Researcher: The target is a phage tail assembly protein from Morganellaceae.

Target sequence: MAEQKPLMLVDGIDHGGKRHLEFSVKIPVMRDVYDALDETEEVCGSADSKGADLYYRMALTKRALTQLGDIPQDDITTDFLLDNLTSLDYDVIDEAIKHAKKKRRDANKDVTASAPSS

Starting minibinder: SASPEQRRRNREERERMLELYEESKRRLRRKVDEMPGLSPEEKEEIFLEGLDRIEDIVEYYMKRGDAEALEEALERFLA

Predicted starting complex, target first:
Amino acid sequence: MAEQKPLMLVDGIDHGGKRHLEFSVKIPVMRDVYDALDETEEVCGSADSKGADLYYRMALTKRALTQLGDIPQDDITTDFLLDNLTSLDYDVIDEAIKHAKKKRRDANKDVTASAPSS
Amino acid sequence: SASPEQRRRNREERERMLELYEESKRRLRRKVDEMPGLSPEEKEEIFLEGLDRIEDIVEYYMKRGDAEALEEALERFLA
Repeated sequence: MAEQKPLMLVDGIDHGGKRHLEFSVKIPVMRDVYDALDETEEVCGSADSKGADLYYRMALTKRALTQLGDIPQDDITTDFLLDNLTSLDYDVIDEAIKHAKKKRRDANKDVTASAPSS
Repeated sequence: SASPEQRRRNREERERMLELYEESKRRLRRKVDEMPGLSPEEKEEIFLEGLDRIEDIVEYYMKRGDAEALEEALERFLA
């Protein structure tokens, strides 16, 4: 059973009188991209405007986060992230997603490399 | 701001782009599986690298709302 290792934000996010630092991510799938764009178009009027790009990035980040401290998932909205996530912490989350993709590829390589030729 | 009708057309276009994505993913898998002289590890690595690229292409054109351009870009990538 693979244990998900929690990761840490630098600045953290305040919610419910507590600062939250720990987070977990999944690798977003194309349905998450679709849904983030659909949300962005609904809120911003367009998915391809200058103002929509930031909204879209937060809407996708919302869908990639599987845990943000002790914050209830229903409270982790796109607007919540827009209002509370620092640019440094966005970069931390984005890098965690990129790392998860690389780890998936490297884990496949490690499994194959450790299997003896038989 | 987009009208409700325009919103529906945009969603239909995105659904078409998801269909193109799934087709391209299947085509990439077949293309990689048919490559001669590669180990299973090498095939999976090539597939995952190609999938990352397909995902970037699809995201770019979904933002633009242009399924025809997406289809052309995917065809060029998979050629």

Modeller: All structures and binding outcomes here are computed predictions, not measurements.

Researcher: What does L48Q/V58I, in the binder's second helix, do?

Modeller: It is predicted to leave binding about the same, so the starting design remains the template. Glutamine lies against target R105 as leucine did, and isoleucine keeps valine's contact with target M30.

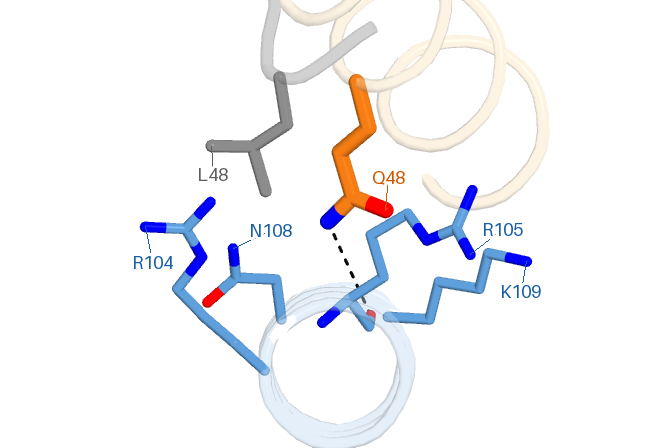
L48Q beside target R104, R105, N108 and K109, with the old side chain gray, the new one orange and target residues blue. Here and below, any dashes link polar atoms that lie close in one sampled model; the discussion ignores those that don't recur across predictions.

Researcher: And L48Y at the same position?

Modeller: That is predicted to boost binding, and it becomes the template. Leucine rested on target R105, while tyrosine covers both R104 and R105. Its broad aromatic ring plausibly suits the long arginine side chains and their flat, charged ends.

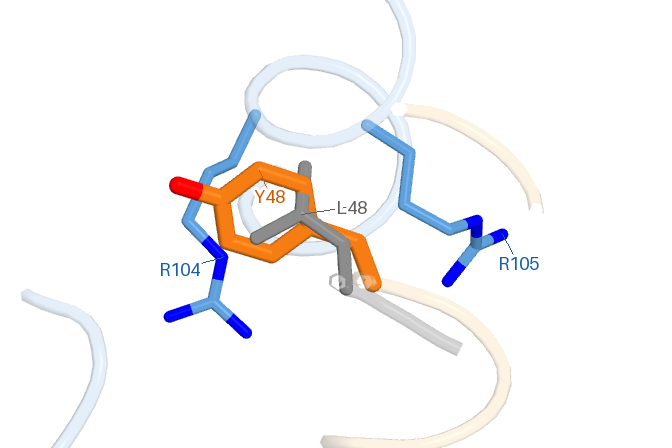
L48Y beside target R104 and R105.

Researcher: What about K63F, near the end of helix 2?

Modeller: It is predicted to diminish binding sharply, so K63 stays. Lysine lies along target L37 and Y56 and forms a salt bridge with D53. Phenylalanine keeps only L37, suggesting that this site favors a flexible chain with a positive tip.

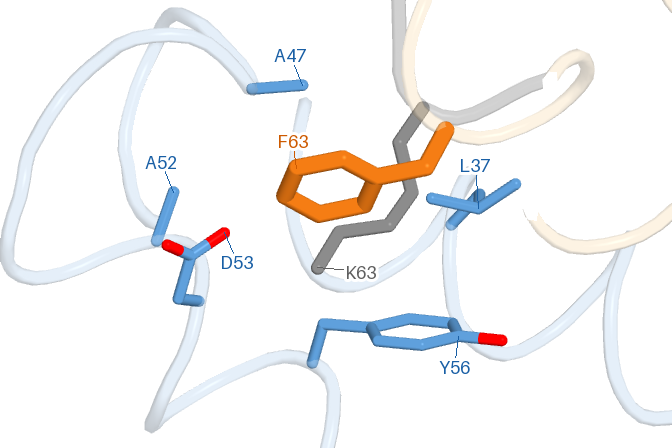
K63F among target L37, A47, A52, D53 and Y56.

Researcher: How does S1H/E59V, at the N-terminus and in helix 2, fare?

Modeller: The pair is predicted to diminish binding and is dropped. Either first residue only grazes target G45. Valine retains target V33 but loses glutamate's packing and hydrogen bond with target Y56, a possible cause. Binder D52 also loses its salt bridge to target R104, although binder P40 and Y48 gain contacts with target T112 and N108, respectively.

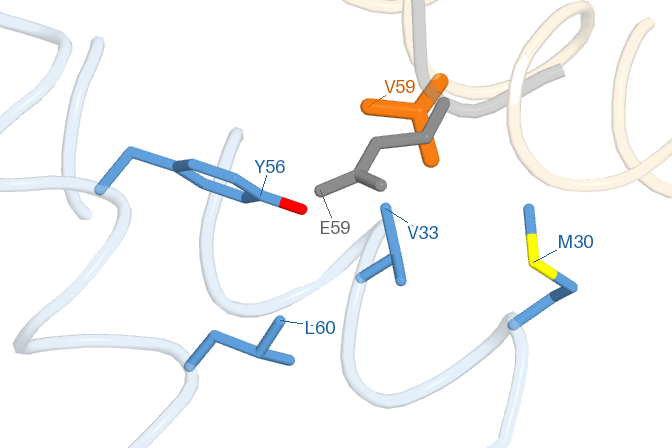
E59V among target M30, V33, Y56 and L60.

Researcher: What happens with E15Q in helix 1?

Modeller: Predicted binding hardly changes, and the template stands. Glutamate forms a salt bridge with target R31 and both touches and hydrogen-bonds to Y34, whereas glutamine scarcely reaches either. The contacts don't explain why that loss is tolerated.

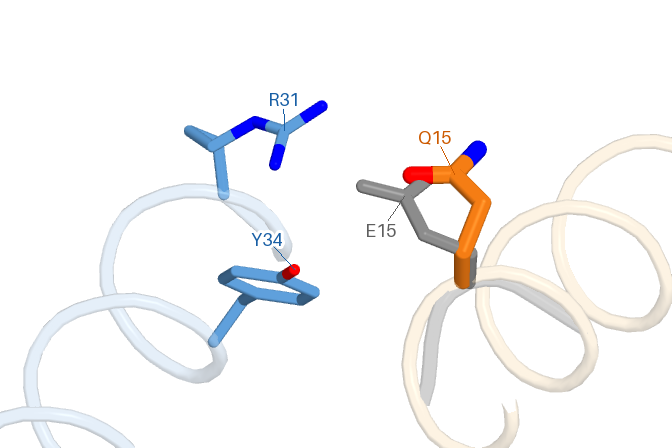
E15Q beside target R31 and Y34.

Researcher: And A2S, in the N-terminal loop?

Modeller: It is predicted to be about neutral and is not kept. Alanine only brushes target E41 and G45, while serine hydrogen-bonds to that glutamate and the G45 backbone. Those bonds may merely replace ones made with water.

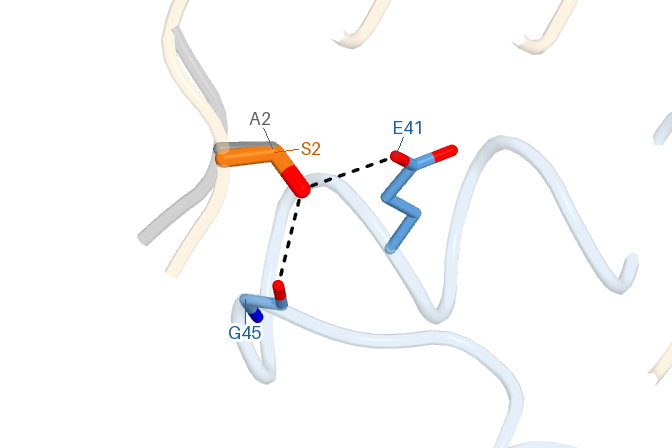
A2S beside target E41 and G45.

Researcher: What does R11V/E55I do, with a mutation in each of the first two helices?

Modeller: This variant is predicted to diminish binding greatly and is discarded. In the template, binder R11 forms a salt bridge with target D38, and binder E55 leans on target M30. The variant cannot be placed reliably, so its contacts are unknown, and neither mutation can be blamed alone.

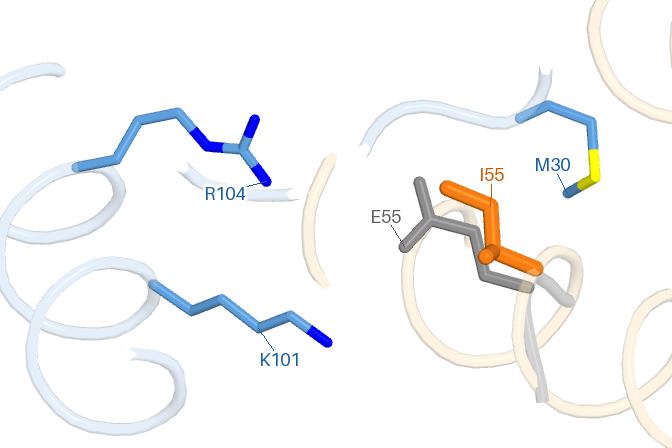
E55I with target M30, K101 and R104.

Researcher: What about M62L in helix 2?

Modeller: Leucine is predicted to diminish binding, so methionine stays. Methionine reaches target Y34 and L37. Leucine meets target V33 instead, and binder E59 loses its contact there. The longer, unbranched chain probably fits this hydrophobic patch better.

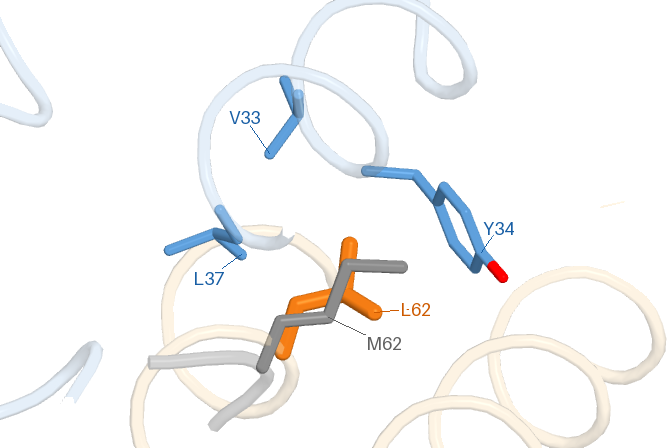
M62L beside target V33, Y34 and L37.

Researcher: And R64K, further along that helix?

Modeller: Binding is predicted to hold steady, and the template is unchanged. Both positive side chains only skim target D48, so there seems little to gain or lose.

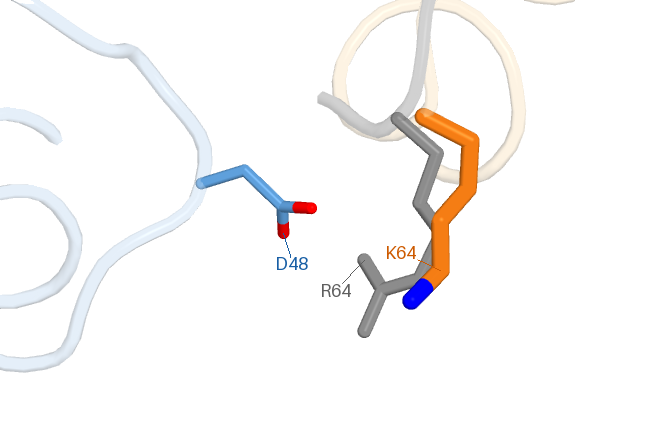
R64K beside target D48.

Researcher: How does E59M do on its own?

Modeller: It is predicted to diminish binding severely and is rejected. Methionine touches target M30 and V33 but gives up the packing and hydrogen bond with Y56. New contacts from binder E45 to target K109 and binder Y48 to target N108 don't compensate, which suggests that the Y56 interaction matters.

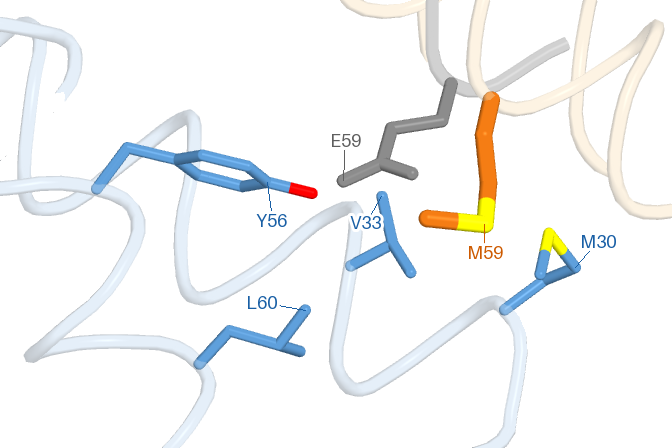
E59M among target M30, V33, Y56 and L60.

Researcher: What about E45H, early in helix 2?

Modeller: Histidine is predicted to boost binding and joins Y48 in the template. A salt bridge with target K109 gives way to a hydrogen bond with the backbone of target R105. Removing a negative charge near target D106 might help, though the contacts alone don't settle the reason.

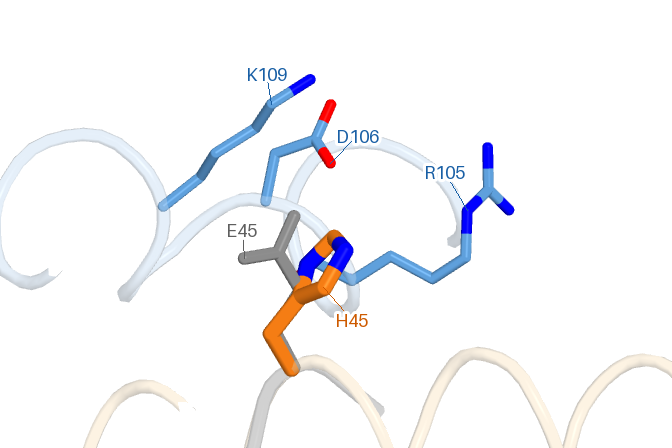
E45H with target R105, D106 and K109, the old binder laid onto the new pose.

Researcher: What follows from R11F/Y48I?

Modeller: Together they are predicted to diminish binding drastically, and neither is kept. They remove the arginine that pairs with target D38 and the ring that covers target R104 and R105, and no dependable bound arrangement emerges. Both variants replacing binder R11 behave this way, which implicates it, but each carries another mutation.

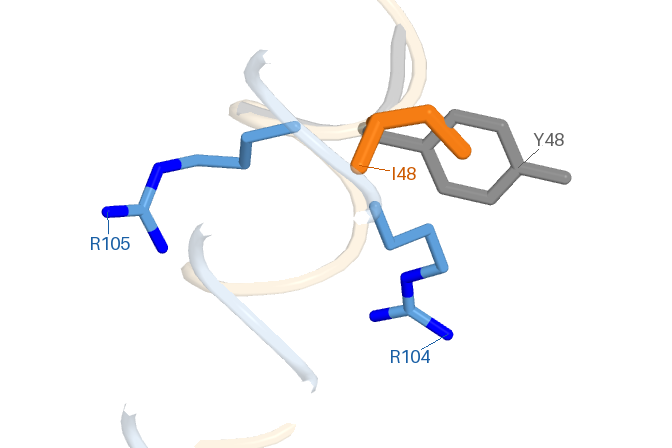
Y48I with target R104 and R105, the variant laid onto the earlier design's pose.

Researcher: And A2V/D52E, in the N-terminal loop and helix 2?

Modeller: This pair is predicted to boost binding, and both enter the template. Valine rests against target G45, replacing a backbone hydrogen bond. Aspartate formed salt bridges with target R104 and R105; the longer glutamate keeps the R105 bridge and lies against K101 and R105.

Binder R7 gains a hydrogen bond to the target D38 backbone, while binder R14, H45 and E55 lose polar links to target D38, R105 and R104, respectively. Closer packing may outweigh those losses, but the credit cannot be divided between the mutations.

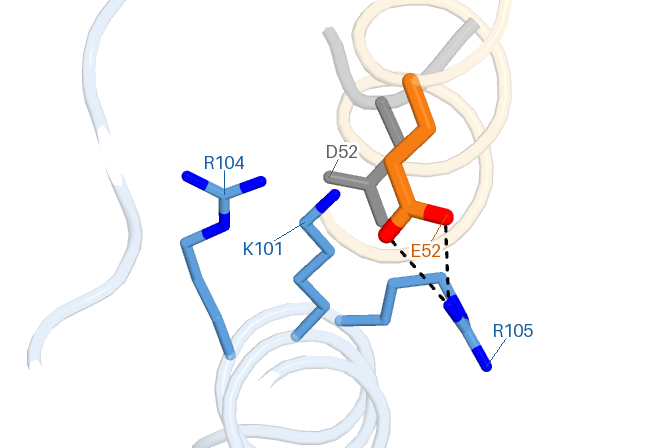
D52E beside target K101, R104 and R105.

Researcher: What does R14I do in helix 1?

Modeller: It is predicted to diminish binding, so arginine stays. Isoleucine still touches target Y34 but cannot make the salt bridge to target E41, the likely cost. Binder R7 also loses its bond to the target D38 backbone, and binder E15 its packing against Y34.

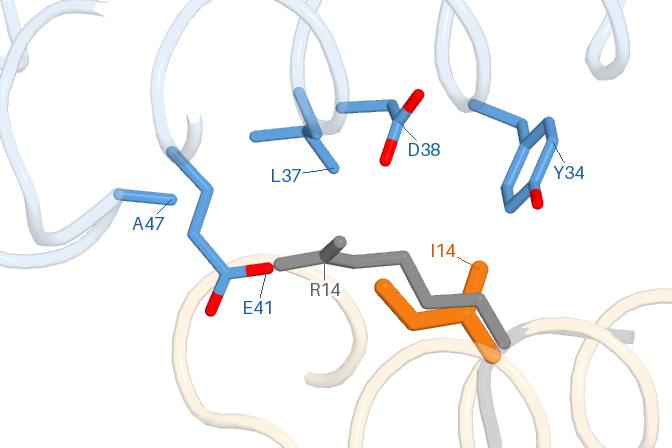
R14I among target Y34, L37, D38, E41 and A47.

Researcher: How about N10H/E59F, in helices 1 and 2?

Modeller: The combination is predicted to diminish binding and is set aside. Histidine preserves asparagine's packing and hydrogen bond with target E41. Phenylalanine touches target V33, L37 and Y56 but lacks glutamate's hydrogen bond. Binder K63 shifts from target Y56 to D48, and binder M62 gains target Y34. Although this pair doesn't isolate the cause, all three replacements for E59 lose the bond to Y56.

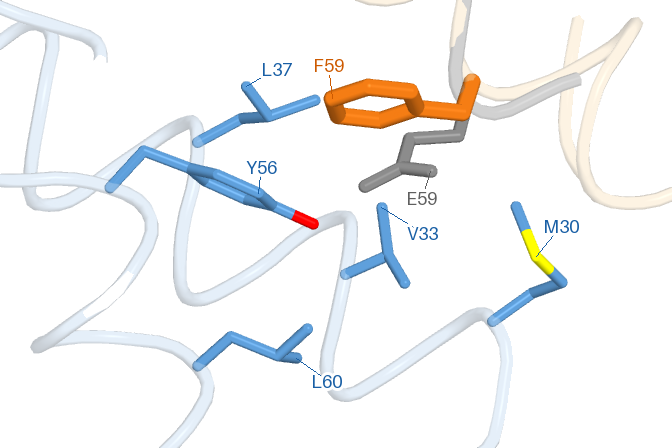
E59F among target M30, V33, L37, Y56 and L60.

Researcher: And E52W?

Modeller: Tryptophan is predicted to diminish binding, so glutamate remains. The ring lies against target K101 and R104 but abandons R105. Binder E49 picks up a salt bridge to R105, apparently without making up for the one lost at position 52.

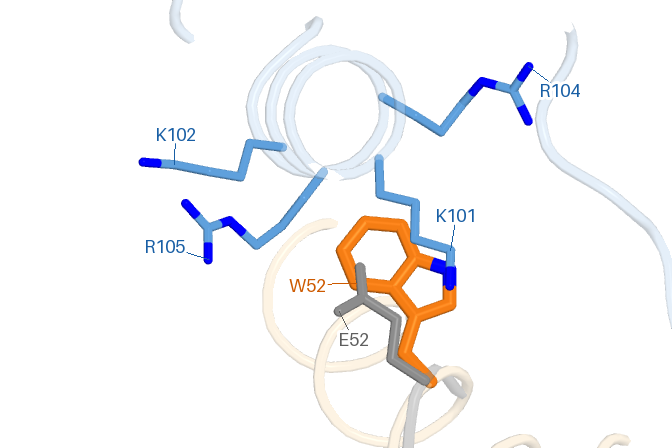
E52W beside target K101, K102, R104 and R105.

Researcher: What about Y48L/E52D, restoring two starting residues?

Modeller: Reverting them is predicted to diminish binding, and the template holds. Leucine still touches target R104 and R105, aspartate forms salt bridges with both, and binder H45 regains its bond to the R105 backbone. Losing the aromatic ring, glutamate's packing against target K101 and R105, or both may explain the decline.

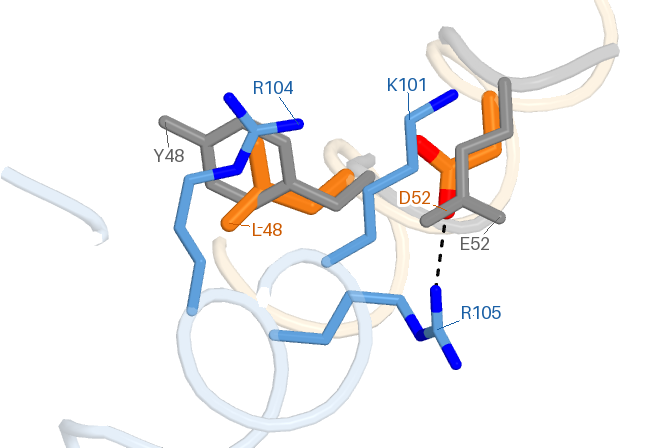
Y48L/E52D beside target K101, R104 and R105.

Researcher: Which design is best overall?

Modeller: The one carrying A2V/E45H/L48Y/D52E. Together these are predicted to boost binding greatly over the start, with a confidently modelled interface.

Final sequence: SVSPEQRRRNREERERMLELYEESKRRLRRKVDEMPGLSPEEKEHIFYEGLERIEDIVEYYMKRGDAEALEEALERFLA

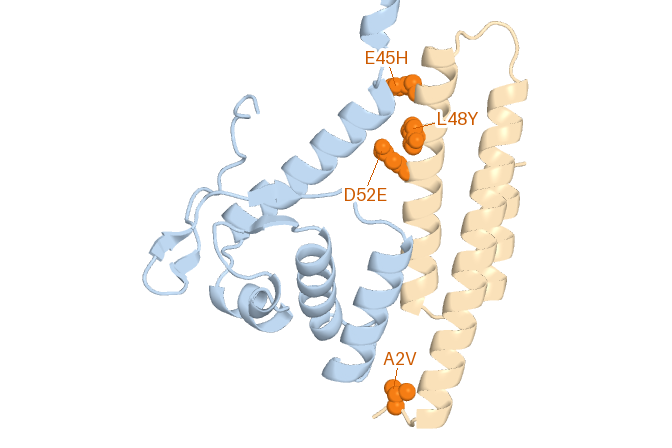
The final complex, with the target pale blue, the binder pale orange and side chains that differ from the start as orange spheres.

Researcher: What does this target want from a binder?

Modeller: The predictions favor matching three patches. Facing the target's acidic D38, E41 and E42, they favor arginines at binder positions 7, 11 and 14, with N10 adding a hydrogen bond. Of these, only R14 is tested alone.

Around target M30, V33, Y34, L37 and Y56, binder L18, Y21, V58 and a flexible M62 supply hydrophobic contact. Here the predictions also favor long side chains with polar tips: binder E59 to hydrogen-bond with target Y56, and binder K63 to pair with target D53.

Against the target's basic K101, R104 and R105, they favor tyrosine at binder position 48, glutamate at 52 and histidine at 45, which in the final design touches target R105 and hydrogen-bonds to D106. Binder V2 covers target G45, though its own contribution is unresolved.

The predictions argue against replacing the charged residues at binder positions 14, 52, 59 and 63, and probably 11, with hydrophobic ones, or swapping M62 for leucine. Extra hydrogen bonds from the N-terminal loop bring no clear predicted gain.